# Swapping residues in a minibinder against a YCII-related protein

The target is a YCII-related domain-containing protein from Microbacterium.

Target sequence: MTGEVEENAGMMQFDDLVFVRLIRVADRPTLDAAEGTRVQDAHLAYIHELWRRGVLIAAGPVDDGGEVVGISVMTCPMEEARVLVAADPGVQAGRFTPELTAWQVPAGMLVGGPGVPPRSVAEVLGNS

Starting binder: MSEKLKELKEKVREAVKNIEAPVIPIFTEGVTEEEIEEALKEVLGIEEPNLYESYEEEDYTVFVYDIYLEGKKPFAIIFFKKN

Here is the predicted structure of the unmutated complex.
Amino acid sequence: MTGEVEENAGMMQFDDLVFVRLIRVADRPTLDAAEGTRVQDAHLAYIHELWRRGVLIAAGPVDDGGEVVGISVMTCPMEEARVLVAADPGVQAGRFTPELTAWQVPAGMLVGGPGVPPRSVAEVLGNS
Amino acid sequence: MSEKLKELKEKVREAVKNIEAPVIPIFTEGVTEEEIEEALKEVLGIEEPNLYESYEEEDYTVFVYDIYLEGKKPFAIIFFKKN
């Protein structure tokens, strides 16, 4: 009953997550409203696929008038998260810039629920 | 082959070089779904591309392919085909 396995049995285990903040780009050339919707649609489809692949467990908008416009929680290693977030259509189009923070939570404390993220602005609005 | 199909094939080639990305977005225009599958078959050497889902939005038709290559973790390619 003693040994390395038993020594680890009472130890708190942590999940390593990546906390992603998407930051509004205020000083870049503004997209017109139609182009903004096209970029948002692609961003949402991309987020949906990250979720489907199991590397993202939460994503949502922030609407408090501040600089952060979205938050995501990813389950992949930081180096992989950097690649994936850089490829985000919204980042590529200059609509927002990402900030990634390594974040530990007690193992199992934060898991993906049954919610399915939208694939488009139309799905958000219910206008499918 | 059209210039747009040639560009698509090159983008797919670049996608394979990133073997650690579980999801890869590719923007394309001026190609058909048949040409998207041609690019996957030719560049990746897969006989029957596995289309997981496709759907049309106002400005894009989205095609999601699940890709299984020998020696690589499974991954997805999302094609955003401009309408």

All structures and effects on binding here are computed predictions, plausible but unmeasured.

## Round 1: phenylalanine 27 to glutamate, aspartate 59 to asparagine

Binder Phe27, on strand 1, rests against target Ala42 and Pro89, while the binder's loop residue Asp59 touches target Arg38 near Asp41. My guess is that the pair strengthens binding. Glu27 forms a salt bridge with target Arg38, and Asn59 hydrogen-bonds to the target's Ala34 backbone. Better charge matching probably helps, though neither swap is tested alone. This becomes the reference, the design each round builds on until another beats it.

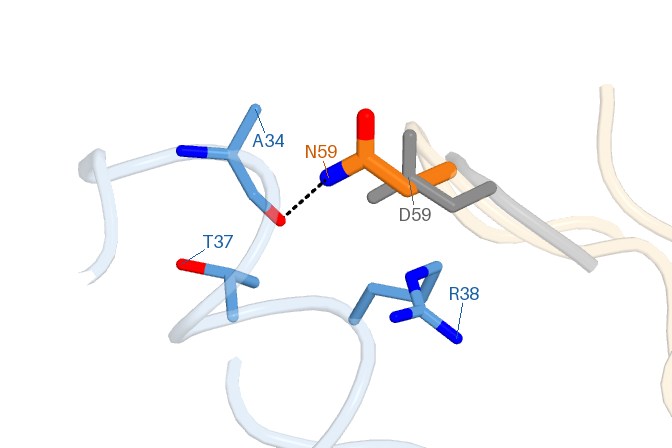
Aspartate 59 to asparagine, with the old side chain gray, the new one orange, and target Ala34, Thr37 and Arg38 blue. The close-ups each come from a single predicted structure, whose polar contacts are dashed; the description keeps to bonds found in a majority of the models.

## Round 2: alanine 76 to serine

Ala76, on binder strand 4, grazes target Glu49, Arg52 and Arg53. The likely effect of serine is that predicted binding gets neither stronger nor weaker. It hydrogen-bonds to both arginines, perhaps only repaying the cost of shedding water.

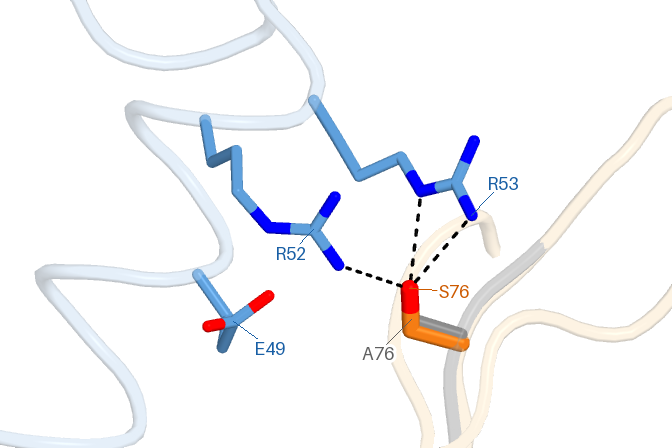
Alanine 76 to serine, beside target Glu49, Arg52 and Arg53.

## Round 3: aspartate 66 to isoleucine

On strand 3, binder Asp66 forms salt bridges with target Arg52 and Arg53. The isoleucine mutant should bind far less avidly than the reference. No reliable complex emerges, presumably because a hydrocarbon cannot balance those charges.

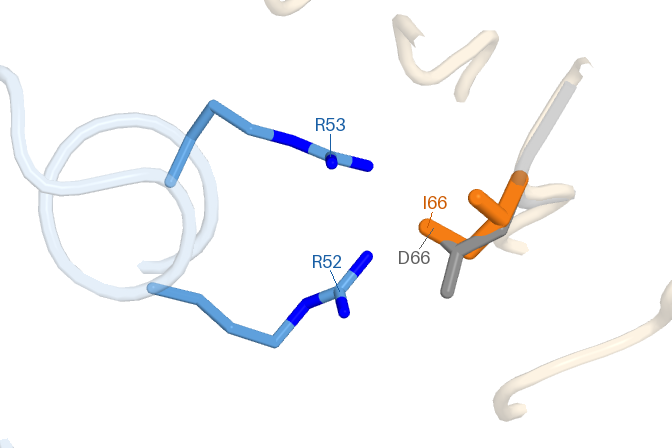
Aspartate 66 to isoleucine, overlaid on the reference pose by target Arg52 and Arg53.

## Round 4: proline 25 to valine

Binder Pro25, on strand 1, lies against target Tyr46 and Ala87. My guess is that valine weakens binding. It keeps Tyr46 and trades Ala87 for target Pro89, while binder Pro22, Val23 and Glu57 lose contacts, suggesting a shifted fit.

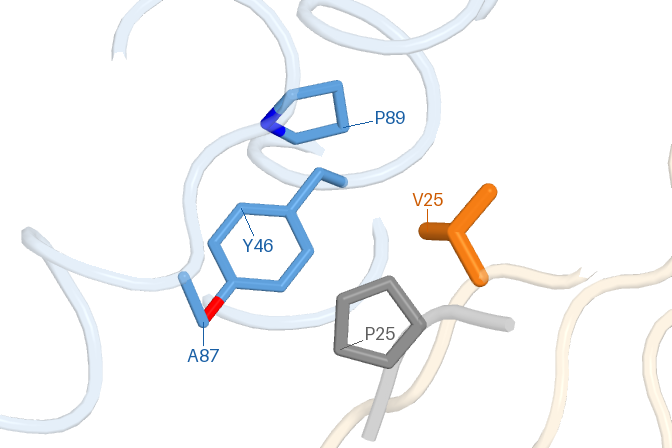
Proline 25 to valine, with target Tyr46, Ala87 and Pro89.

## Round 5: tyrosine 52 to histidine

Binder Tyr52, on strand 2, leans on target Arg52. The likely effect of histidine is no change in binding. It keeps that contact and adds a hydrogen bond, possibly offset by binder Tyr60 losing its bond to target Arg38.

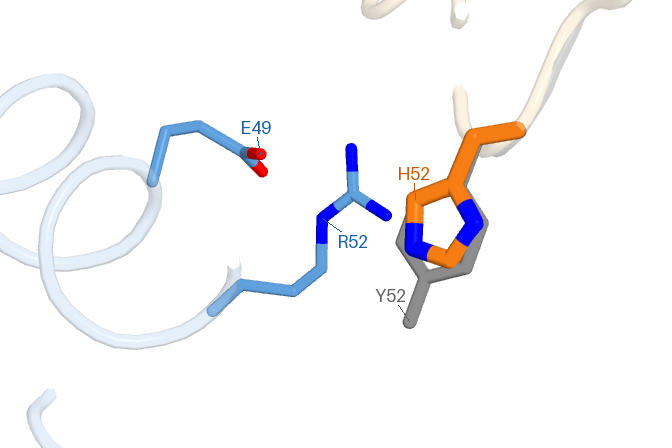
Tyrosine 52 to histidine, near target Glu49 and Arg52.

## Round 6: isoleucine 78 to alanine

Binder Ile78, on strand 4, nestles against Tyr46 and Glu49 of a target helix. The alanine mutant should bind much less avidly than the reference. Its placement becomes uncertain, probably because a methyl group leaves a hollow.

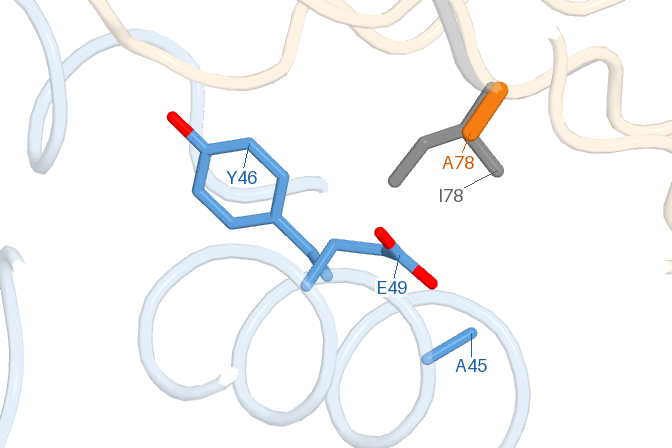
Isoleucine 78 to alanine, overlaid on the reference pose by target Ala45, Tyr46 and Glu49.

## Round 7: tyrosine 52 to lysine, proline 74 to tyrosine

Binder Tyr52 contacts target Arg52, and Pro74, in a binder loop, skims target Arg53. My guess is that these swaps greatly weaken binding. No convincing arrangement appears. Lysine may repel the arginines or the new ring may crowd them, but the effects cannot be separated.

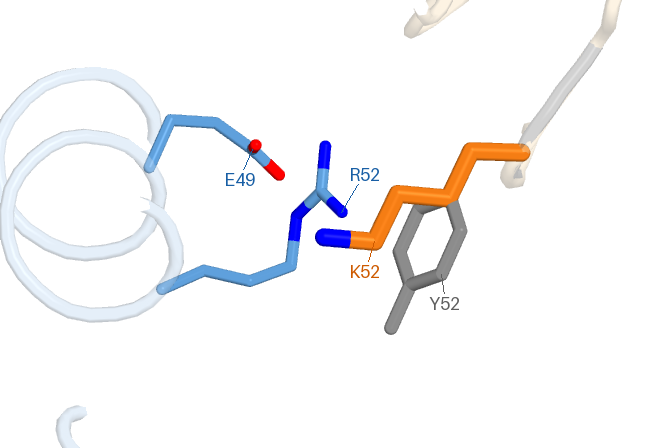
Tyrosine 52 to lysine, overlaid on the reference pose by target Glu49 and Arg52.

## Round 8: alanine 76 to tyrosine

Binder Ala76 sits just within reach of target Glu49, Arg52 and Arg53. The predicted effect of tyrosine is that binding gets much weaker. The binder no longer docks convincingly. Since serine is tolerated, I suspect size.

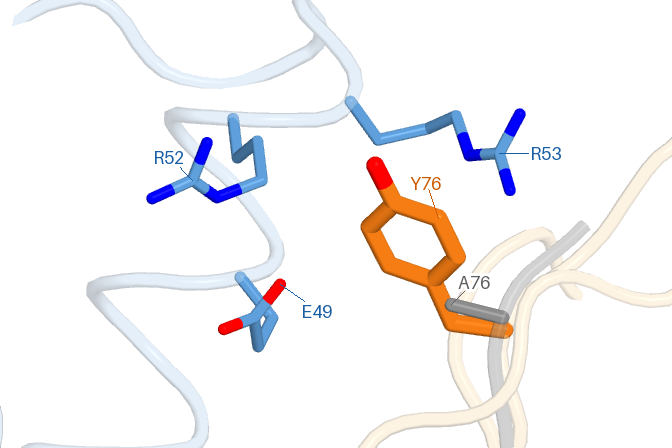
Alanine 76 to tyrosine, with target Glu49, Arg52 and Arg53.

## Round 9: isoleucine 78 to tryptophan

Binder Ile78 meets target Tyr46 and Glu49. The tryptophan mutant should bind far less avidly than the reference. No trustworthy complex results. Taken with alanine, this suggests a space suited to a medium-sized side chain.

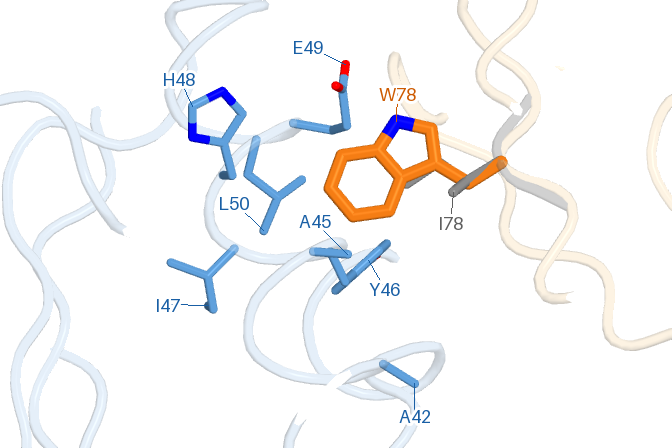
Isoleucine 78 to tryptophan, overlaid on the reference pose by target Ala45, Tyr46, Glu49 and their neighbors.

## Round 10: asparagine 59 to glutamate, alanine 76 to tyrosine

Binder Asn59 bonds to the target's Ala34 backbone and touches Arg38; binder Ala76 brushes target Glu49, Arg52 and Arg53. My guess is that this pair sharply weakens binding. The docking is unreliable, as with Tyr76 alone, so we learn little about Glu59.

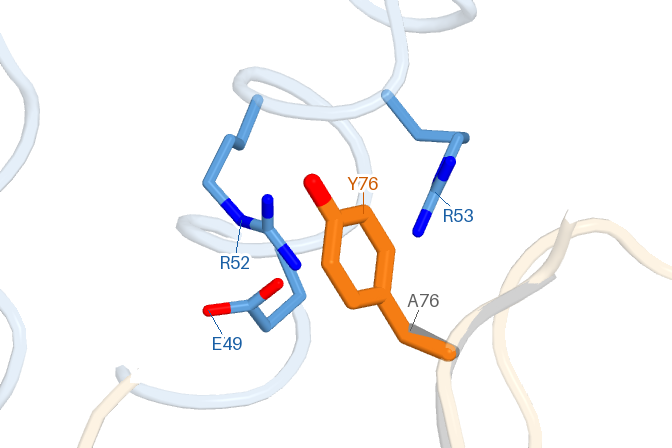
Alanine 76 to tyrosine, overlaid on the reference pose by target Glu49, Arg52 and Arg53.

## Round 11: glutamate 57 to serine, phenylalanine 80 to tryptophan

Binder Glu57, on strand 2, hydrogen-bonds to target Ser120 near Asp41. Binder Phe80, on strand 4, covers target Ala42, Ala45 and Pro89. The expected effect of the two swaps together is that binding gets far weaker. No clear binding mode remains. Tryptophan may overfill its patch, though serine could contribute.

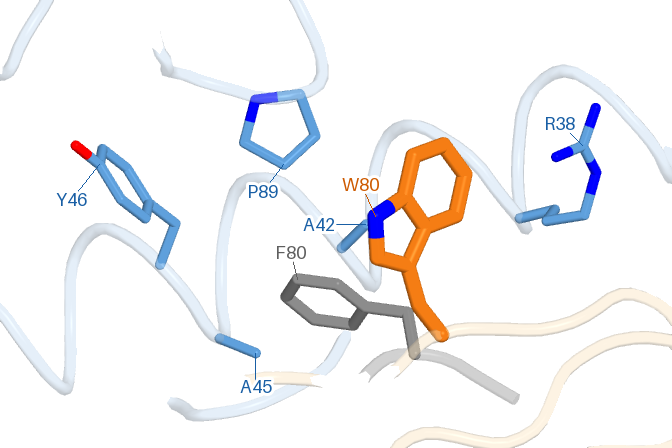
Phenylalanine 80 to tryptophan, with target residues including Ala42, Ala45 and Pro89.

## Round 12: phenylalanine 75 to arginine

Binder Phe75, on strand 4, hardly reaches target Arg53. The arginine mutant should bind less avidly than the reference. Contact stays marginal, and binder Tyr60 loses its bond to target Arg38, but that also happens in the neutral rounds. The contacts leave this unexplained.

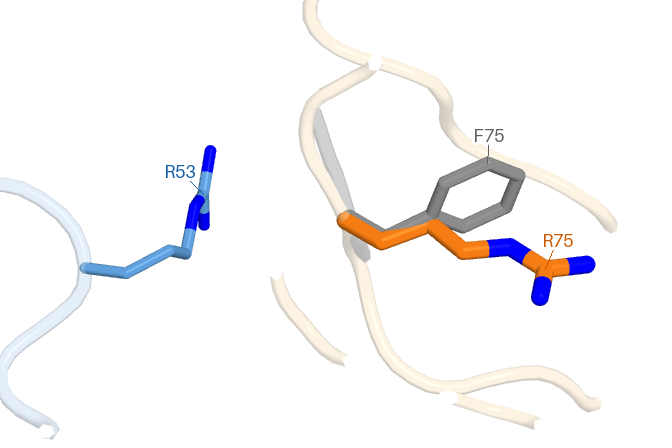
Phenylalanine 75 to arginine, beside target Arg53.

## Round 13: glutamate 57 to leucine

Binder Glu57 bonds to target Ser120 and lies near the similarly charged target Asp41. My guess is that leucine greatly strengthens binding. It settles against Asp41, while binder Ile78 shifts from target Tyr46 to Ala45. Replacing repulsion with packing probably outweighs the lost hydrogen bond. Leu57 joins the reference.

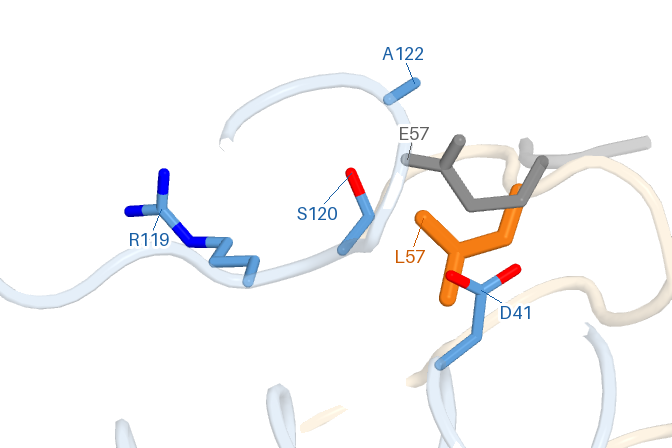
Glutamate 57 to leucine, with target Asp41, Arg119 and Ser120.

## Round 14: glutamate 58 to arginine

Glu58, in a binder loop, lightly brushes target Thr37 and Asp41. The likely effect of arginine is that predicted binding gets much weaker. It makes the same faint contacts, which offer no explanation.

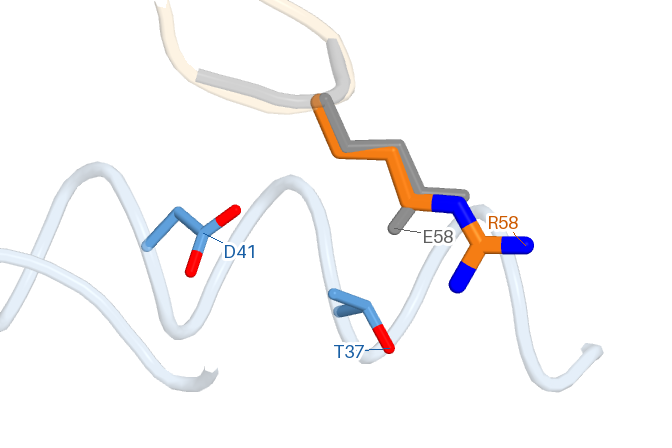
Glutamate 58 to arginine, near target Thr37 and Asp41.

## Round 15: phenylalanine 80 to tyrosine

Binder Phe80 sits over target Ala42, Ala45 and Pro89. The tyrosine mutant should bind much less avidly than the reference. It keeps those contacts and even hydrogen-bonds to the target backbone at Ala42 and Tyr46. Burying a hydroxyl against an already hydrogen-bonded helix may cost more than it returns.

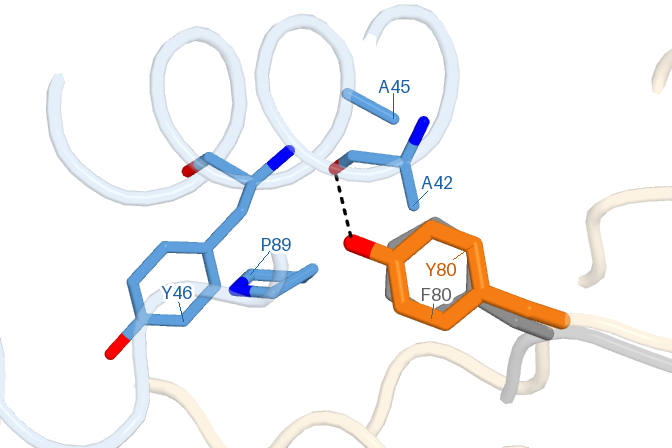
Phenylalanine 80 to tyrosine, with target Ala42, Ala45, Tyr46 and Pro89.

## Round 16: tyrosine 60 to glutamine

Binder Tyr60, on strand 3, touches target Arg38 and Ala42, hydrogen-bonding to the arginine. My guess is that glutamine strengthens binding. It bonds to both the side chain and backbone of Arg38, and binder Asn59 regains its bond to target Ala34, probably securing the loop. Gln60 enters the reference.

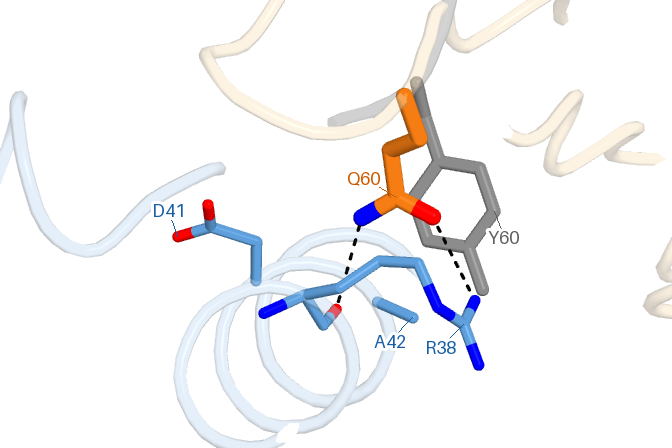
Tyrosine 60 to glutamine, with target Arg38, Asp41 and Ala42.

## Round 17: valine 23 to glycine, aspartate 66 to isoleucine

Binder Val23, on strand 1, fits among target Tyr46, Glu49, Leu50 and Arg53; binder Asp66 pairs with target Arg52 and Arg53. The predicted effect of these swaps is that binding gets far weaker. The binder finds no dependable position, but Ile66 alone does that too, leaving glycine's share unknown.

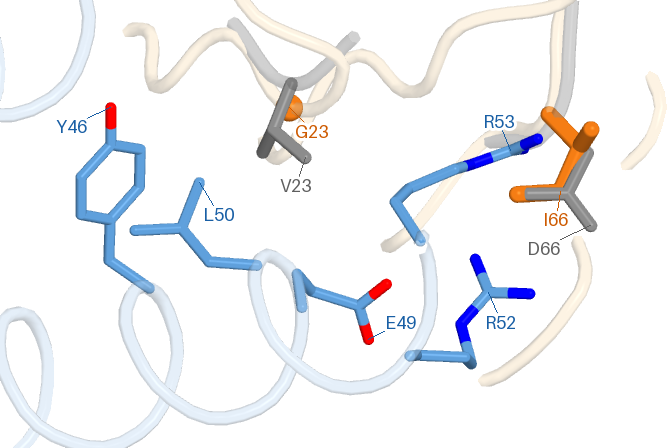
Valine 23 to glycine and aspartate 66 to isoleucine, overlaid on the reference pose by target Tyr46, Glu49, Leu50, Arg52 and Arg53.

## Round 18: glutamate 53 to glutamine

Binder Glu53, on strand 2, makes a salt bridge with target Arg119. The glutamine mutant should bind far less avidly than the reference. The complex becomes uncertain, and since glutamine is similar in shape, charge is probably what matters.

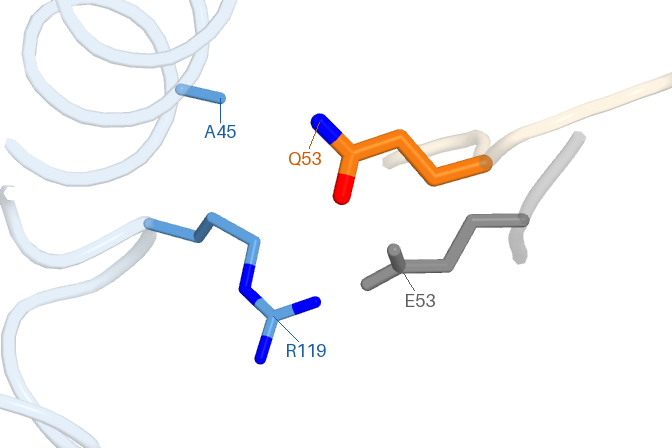
Glutamate 53 to glutamine, with target Ala45 and Arg119.

## What this target wants

The best design comes from round 16, carries Glu27, Leu57, Asn59 and Gln60, and is predicted to bind far more strongly than the start.

Final binder: MSEKLKELKEKVREAVKNIEAPVIPIETEGVTEEEIEEALKEVLGIEEPNLYESYELENQTVFVYDIYLEGKKPFAIIFFKKN

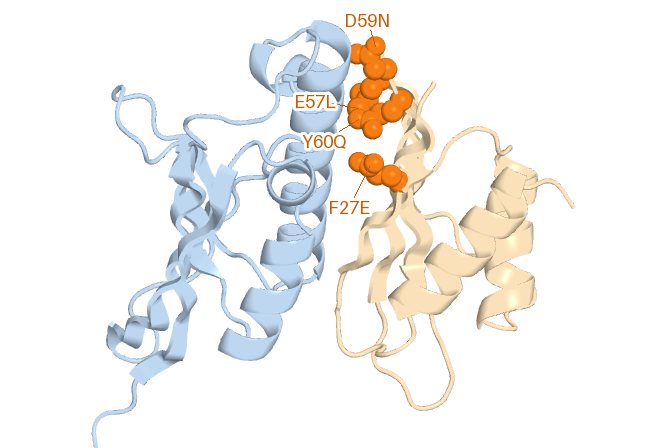
The final complex, with the target pale blue, the binder pale orange and the changed side chains as orange spheres.

The predictions favor binder acids facing target arginines: Asp66 for Arg52 and Arg53, Glu53 for Arg119 and, less certainly, Glu27 for Arg38. Around target Asp41 and Arg38 they otherwise favor neutral binder residues, with Leu57 for packing and Asn59 and Gln60 for hydrogen bonds.

The modelled nonpolar contact rests on binder Pro22, Val23, Pro25, Ile78 and Phe80. The predictions prefer proline over valine at 25, a medium aliphatic group at 78, a plain phenyl ring at 80 and something small at 76. They disfavor neutralizing binder positions 53 or 66, placing arginine at 58 or 75, and adding bulk at 76 or 78. An extra hydrogen bond alone is no guarantee of a predicted gain.